# Fitting a nanobody to an acyl carrier protein

How does a protein grip a surface where acidic side chains crowd around exposed hydrophobic ones? Covering the greasy groups is favorable, but stripping water from the neighboring carboxylates is costly. A largely helical site on the acyl carrier protein from Collimonas poses this problem.

The target sequence: MSAADTTTIRIRERVLSILADELAHPGEPLDVYVPISALGADSLDAIELTMEVESELKISFSDDEWFAADMTAMQIVERVVAKVNAV

The starting nanobody: QVQLVESGGGLVQAGGSLRLSCAASGFTISTYNSAWYRQAPGKEREWVAAILSRGGLTRYADSVKGRFTISRDNAKNTVYLQMNSLKPEDTAVYYCNVRNRRLRDGGIEYWGQGTQVTVSA

Predicted structure:
């Protein structure tokens, strides 16, 4: 496994942990295939999750890259991975 | 009793400044992400600015970037919105919001009652 693959795995794990802390009940797995709105998130939650990811990973999203409540956790992870790989 | 109280609104001429305060009582504001929203007549409530509990990272809506600054004074249990270079388009009721959305921590959210800001041409 390359260093780049290891870094990507760690980024996915960190993002999923942030999302689970906000969106999953303790002891239950996060459903990564439904929109986060189906897990109870609204547009403010999506903005705050964007900021939590920016703080955790030391990255900055442009406004068109902010998370939205109609995104799934899988889509959020892929956006973050794409952002990290582009810089 | 848990409460958020906004203050500092009023009438100001375009180009002027106002500082809004959001004082928390009954809880410690530093454990929450804090935000300001506004609602103009006939429009949906819109997010204006946010400050994270952790690290103090801030974000702003495009319409206010460079003019508004959100800050927090944990010793005074208060969040502020400094509004400079005000425009008539900034006329709205401004609301303070705090959240801790972690289900482990109970998923708590509080809103203030709002403070009116009116910017005259």
């Amino acid at each position: 496994m390359s260093a780049a693959d290891t870094t990507t795995i760690r980024i996915r794990e960190r993002v999923l942990s942030i999302l689970a802390d906000e969106l999953a009940h303790p002891g239950e797995p996060l459903d990564v295939y439904v929109p986060i709105s189906a897990l109870g998130a609204d547009s403010l939650d999506a903005i705050e999750l964007t900021m939590e990811v920016e703080s955790e990973l030391k990255i900055s999203f442009s406004d068109d890259e902010w998370f939205a409540a109609d995104m799934t956790a899988m889509q959020i992870v892929e956006r973050v991975v794409a952002k990290v790989n582009a810089v | 009793q848990v409460q958020l109280v906004e203050s500092g609104g009023g009438l100001v001429q375009a180009g002027g400044s106002l500082r809004l305060s959001c004082a928390a009582s009954g809880f410690t504001i530093s454990t929450y992400n804090s935000a300001w929203y506004r609602q103009a007549p006939g429009k949906e409530r819109e997010w204006v600015a946010a400050i994270l509990s952790r690290g103090g990272l801030t974000r702003y809506a495009d319409s206010v970037k460079g003019r508004f600054t959100i800050s927090r004074d944990n010793a005074k249990n208060t969040v502020y919105l400094q509004m400079n270079s005000l425009k008539p388009e900034d006329t709205a009721v401004y609301y303070c919001n705090v959240r801790n959305r972690r289900l482990r921590d109970g998923g708590i959210e509080y809103w203030g009652q709002g403070t009116q800001v009116t910017v005259s041409a």

All structures and outcomes here are computed rather than measured. Numbering runs sequentially along each chain, without an antibody scheme, and residues belong to the nanobody unless marked as the target's.

## R59->H + R101->K + R104->L

R59 in CDR2 lies against target M51 and W66 and forms salt bridges with target E54 and D63. In CDR3, R101 grazes target E22 and E48, and R104 target D21 and P26. How do these mutations change binding?

They erode predicted binding, and no reliable pose emerges. Histidine may be too short and too weakly charged to replace R59, though its effect is not isolated.

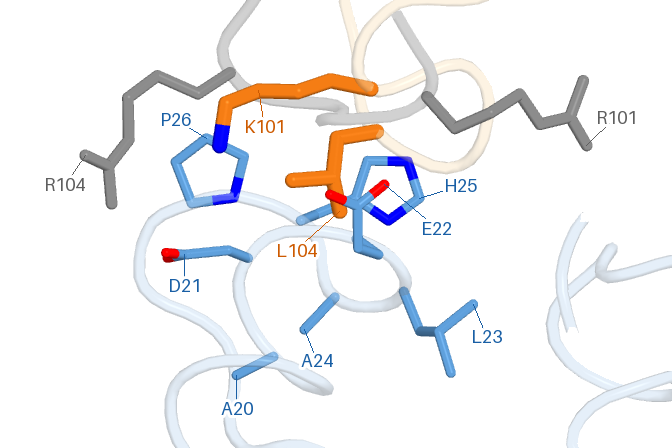
R104->L and R101->K, overlaid on the earlier pose near target D21, E22 and P26, with old side chains gray, new ones orange and target residues blue. Each close-up shows one of several predicted models, with close polar atoms joined by dashes; the description keeps to bonds found in a majority of the models.

## A50->W + R101->H + R102->H

A50 brushes target M51, R101 skims target E22 and E48, and R102 pairs with target E22. Do a tryptophan and two histidines do anything to binding at all?

Yes, they greatly weaken it in the prediction. With no dependable pose, crowding at position 50 and lost positive charge are only possible causes.

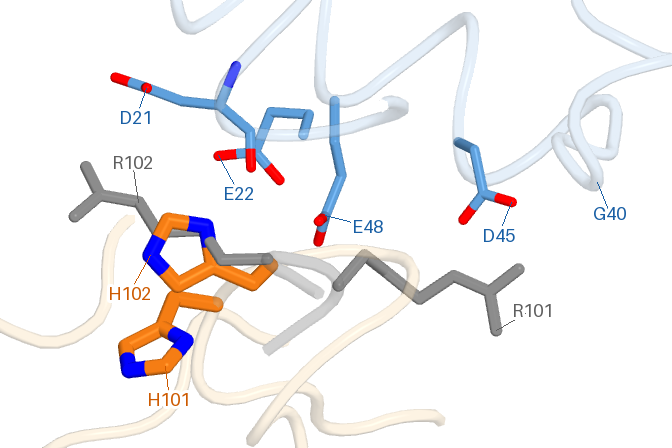
R102->H and R101->H near target E22, D45 and E48.

## I29->L + E109->D

Neither I29 in CDR1 nor E109 in CDR3 keeps steady contact with the target. Would these conservative mutations make binding worse or better?

Neither, as modelled. The replacements also lack steady contacts, which probably explains the tie. The starting nanobody remains the working design.

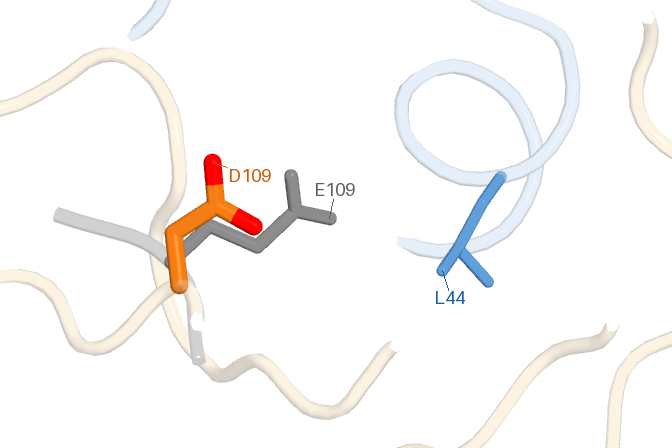
E109->D with target L44.

## L52->R + R102->L

L52 in CDR2 rests on target M51 and E52, while R102 bridges to target E22. Would skipping this design mean missing a better binder?

No, predicted binding falls sharply, and the pose is uncertain. Arginine may be a poor cover for methionine, even with acids nearby.

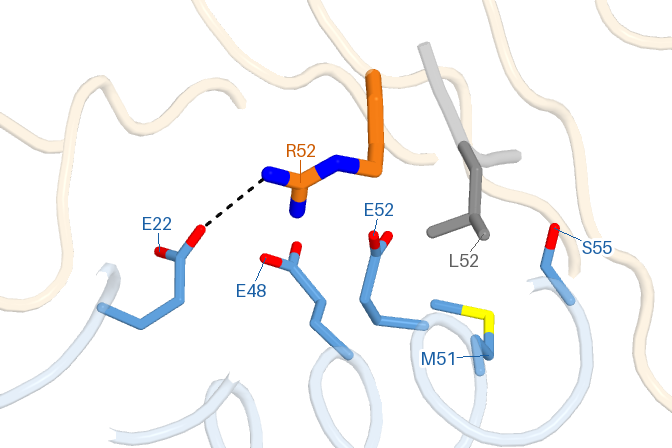
L52->R beside target E48, M51 and E52.

## A35->L + R102->G

A35 in CDR1 just reaches target L44, and R102 has its salt bridge to target E22. Is a design that enlarges the first and strips the second worth pursuing?

No, it is expected to bind worse. Glycine could loosen CDR3, but no trustworthy pose is available to explain the decline.

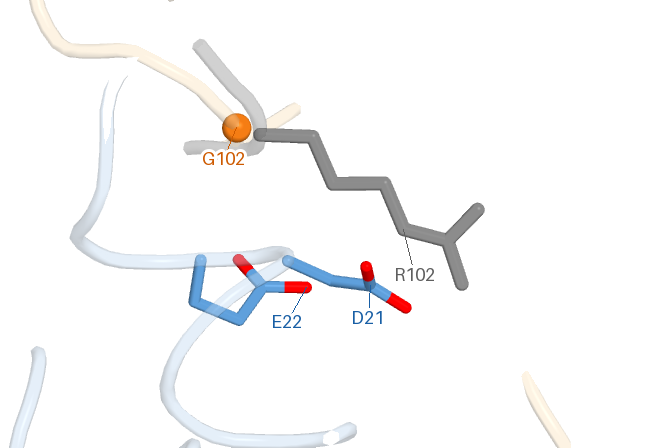
R102->G near target D21 and E22.

## R54->H + R101->F + R104->N

R54 in CDR2 forms a salt bridge with target E52, while R101 and R104 make glancing contacts, including target E22 and P26 respectively. Does replacing all three reduce binding?

Yes, computed binding drops, and the pose is unresolved. Shedding so much positive charge plausibly lessens attraction to an acidic surface.

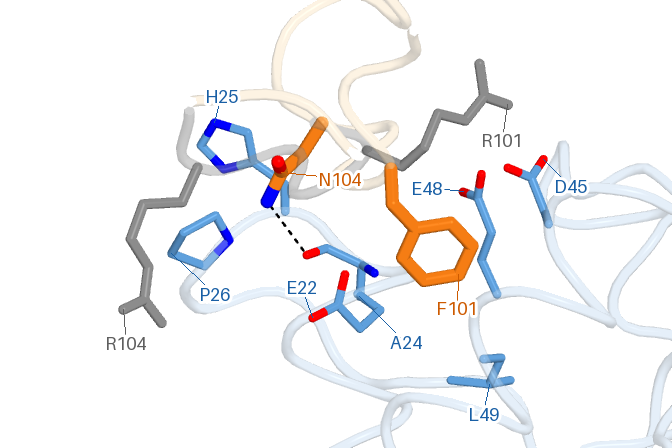
R101->F and R104->N near target E22, P26 and E48.

## L57->I + R99->Y + L103->D

L57 in CDR2 covers target M51 and S55. In CDR3, R99 bridges to target D42 and D45 and leans on target L44, while L103 grazes target E22 and L23. What do these mutations do to binding?

They severely erode predicted binding, leaving no convincing pose. Tyrosine cannot keep the salt bridges, and aspartate brings another acid, so both may contribute.

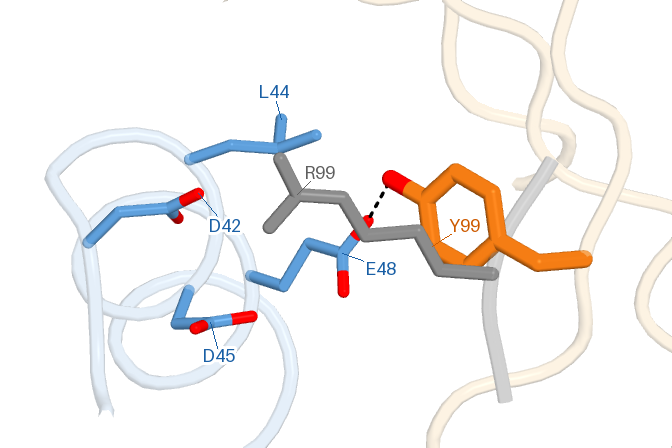
R99->Y among target D42, L44, D45 and E48.

## N97->V + R102->Y + E109->Y

Within CDR3, N97 brushes target L44, R102 pairs with target E22, and E109 has no lasting partner. Does this more hydrophobic loop affect binding at all?

Yes, it weakens modelled binding. The pose is too uncertain for contacts to say why.

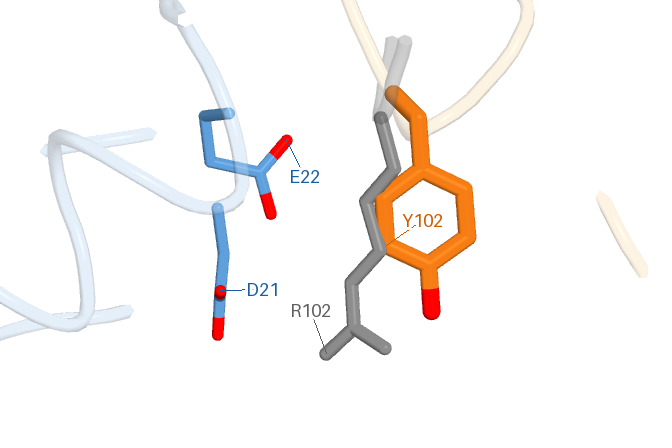
R102->Y beside target D21 and E22.

## A35->W + R54->K + L57->H

A35 lightly touches target L44, R54 bridges to target E52, and L57 lies over target M51 and S55. Hypothetically, would this design bind worse or better?

Better, by prediction, and it becomes the working design. W35 nestles against target L44, I47 and E48, hydrogen bonding to the last. H57 still covers target M51 and adds a hydrogen bond to target E54, while K54 gives up the salt bridge and merely grazes target S55.

Elsewhere, R59 gains a hydrogen bond to the backbone of target F61, R99 a salt bridge to target E48, and L103 packing against target L23. Together, these gains seem to outweigh the lost bridge.

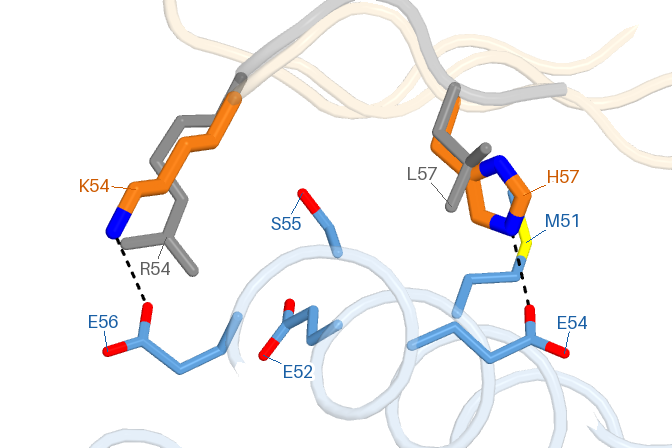
L57->H and R54->K near target M51, E52, E54 and S55.

## I51->M + R59->K

The nanobody's I51 has no steady contact. R59 rests on target M51 and W66, pairs with target E54 and bonds to the backbone of target F61. Would dropping this design mean missing a better binder?

Yes, it is predicted to bind better, and both mutations carry forward. K59 keeps the packing and salt bridge without the backbone bond, and the new methionine just reaches target M51. These contacts do not readily explain the gain.

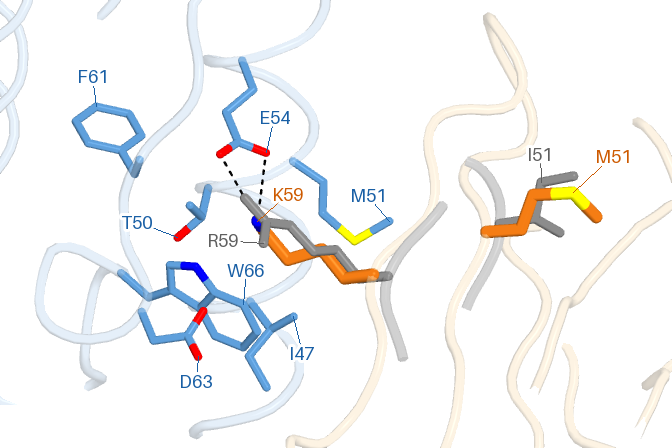
R59->K and I51->M with target M51, E54, F61 and W66.

## W35->A + H57->G + K59->R

W35 contacts target L44, I47 and E48, while H57 and K59 both engage target M51 and E54. Are two reversions and a glycine worth pursuing?

No, computed binding is worse. A35 and G57 make only faint contact, A50 loses its packing against target M51, and R99 its bridge to target E48. R59 gains contacts, including a salt bridge to target D63, but apparently too little to compensate. Losing the histidine is one plausible cause.

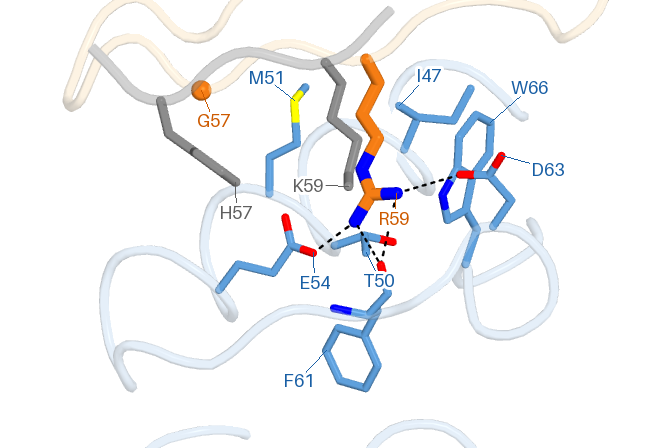
K59->R and H57->G near target M51, E54 and D63.

## A50->S + L52->E

A50 and L52 both sit against target M51, and L52 also meets target E52. Does making them polar reduce binding?

Yes, predicted binding falls steeply, with no credible pose. The mutations probably spoil the methionine's hydrophobic cover and set one glutamate against another.

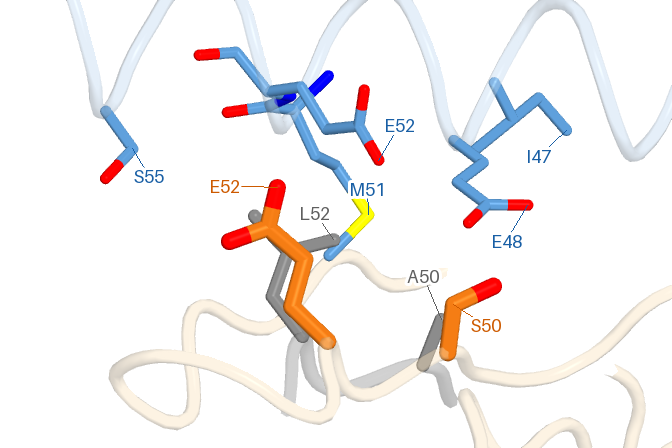
L52->E and A50->S beside target E48, M51 and E52.

## L52->S + R102->L + R104->W

L52 covers target M51 and E52, R102 now only skims target D21 and E22, and R104 lies along target A24 and H25. How does binding respond to these mutations?

It erodes badly in the prediction, and the pose is unsettled. Another large loss involving L52 suggests that this leucine matters, although it has not been changed alone.

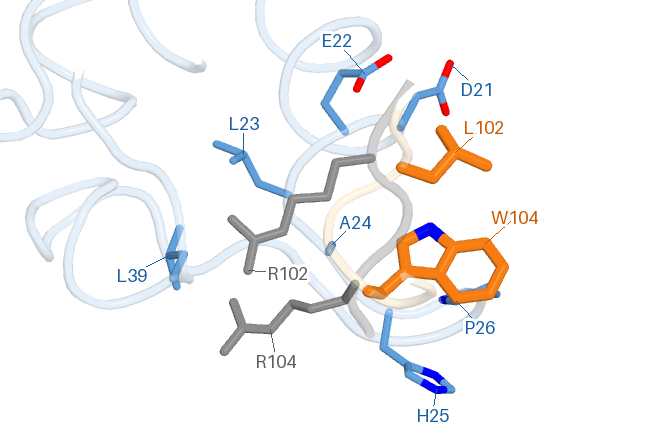
R104->W and R102->L near target D21, E22, A24 and H25.

## W35->A + R102->N + I108->V

W35 presses on target L44 and I47 and hydrogen bonds to target E48. R102 grazes target D21 and E22, and I108 has no steady partner. Do these smaller side chains do anything to binding?

Yes, they strengthen predicted binding, giving a new working design. A35 sits against target L44, N102 brushes target E22, and V108 makes no stable contact. L52 gains packing against target E48, and K59 against target I47 and T50, while A50 loses its packing with target M51 and R99 its bridge to target E48. The interface may settle more comfortably, and the tryptophan appears dispensable here.

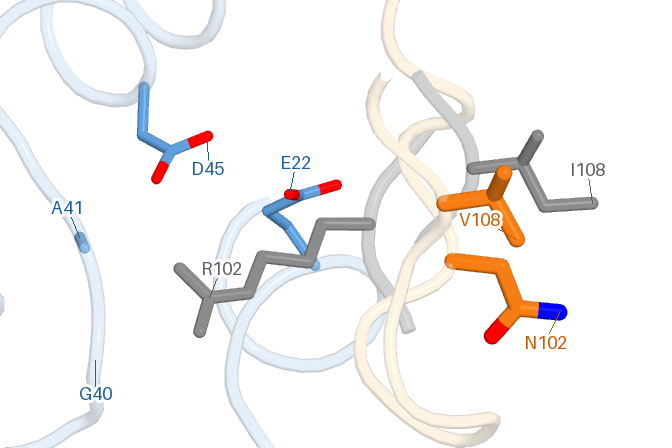
R102->N and I108->V with target E22, G40 and D45.

## S53->K + D105->V

Neither S53 in CDR2 nor D105 in CDR3 touches the target consistently. Would this shift toward positive charge make binding worse or better?

Neither, as computed, so the working design stays. V105 meets target H25, while K53 finds no steady partner. Extra net positive charge seems insufficient by itself.

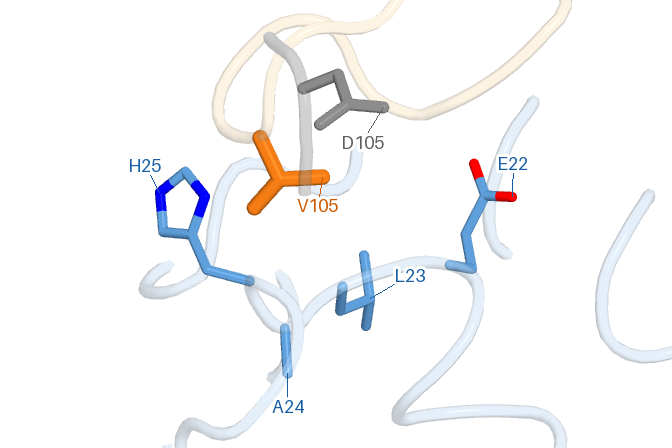
D105->V near target A24 and H25, with the old binder overlaid on the new pose.

## K59->L + R99->L + N102->S

K59 lies against target I47, T50, M51 and W66 and pairs with target E54. R99 rests on target L44 and bridges to target D42 and D45, while N102 grazes target E22. Would leaving this design out mean missing a better binder?

No, expected binding declines drastically, and no reliable pose remains. Leucine can offer packing but no salt bridges, which likely matters at positions 59 and 99.

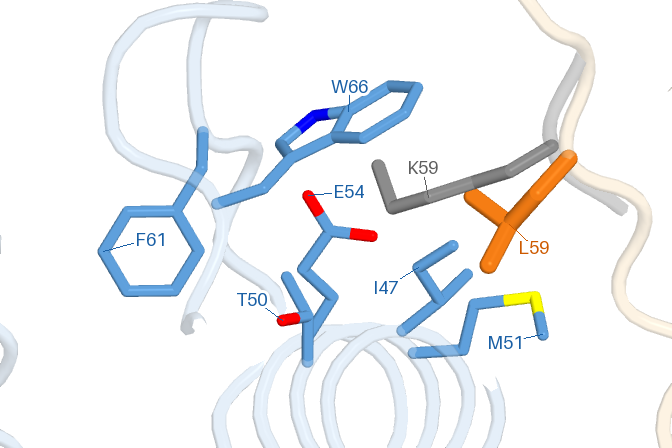
K59->L, overlaid on the earlier pose, among target I47, M51, E54 and W66.

## What this target wants

The best design carries I51->M + R54->K + L57->H + R59->K + R102->N + I108->V. It is predicted to bind far better than the start, with a confidently modelled interface.

Its sequence: QVQLVESGGGLVQAGGSLRLSCAASGFTISTYNSAWYRQAPGKEREWVAAMLSKGGHTKYADSVKGRFTISRDNAKNTVYLQMNSLKPEDTAVYYCNVRNRNLRDGGVEYWGQGTQVTVSA

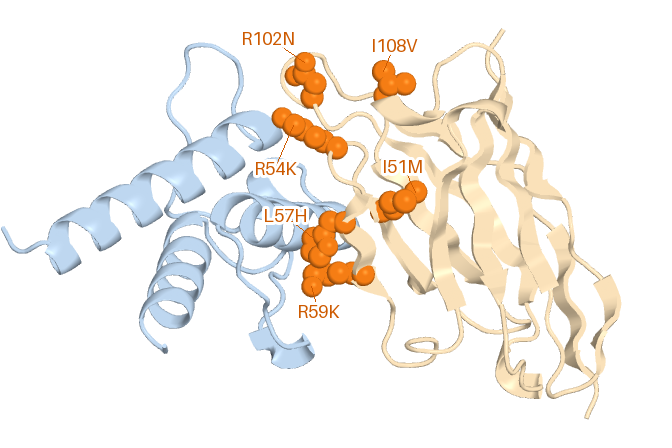
The whole final complex, with the target pale blue, the binder pale orange and side chains that differ from the start as orange spheres.

The predictions favor hydrophobic cover for target L44, I47 and M51, supplied by A35, framework Y37 and W47, and L52. They also favor long, positive side chains that both pack and pair with acids: K59 with target E54, and R99 with target D42 and D45. N33 and H57 add hydrogen bonds to target E48 and E54 respectively. K65 pairs with target D63, while L103 rests on target L23, and R104 on target H25 and P26.

Because mutations come in groups, individual roles remain inferences. The starting salt bridges at positions 54 and 102 appear expendable, whereas the predictions argue against putting a polar or charged residue at 52 or removing the positive charge at 59 or 99.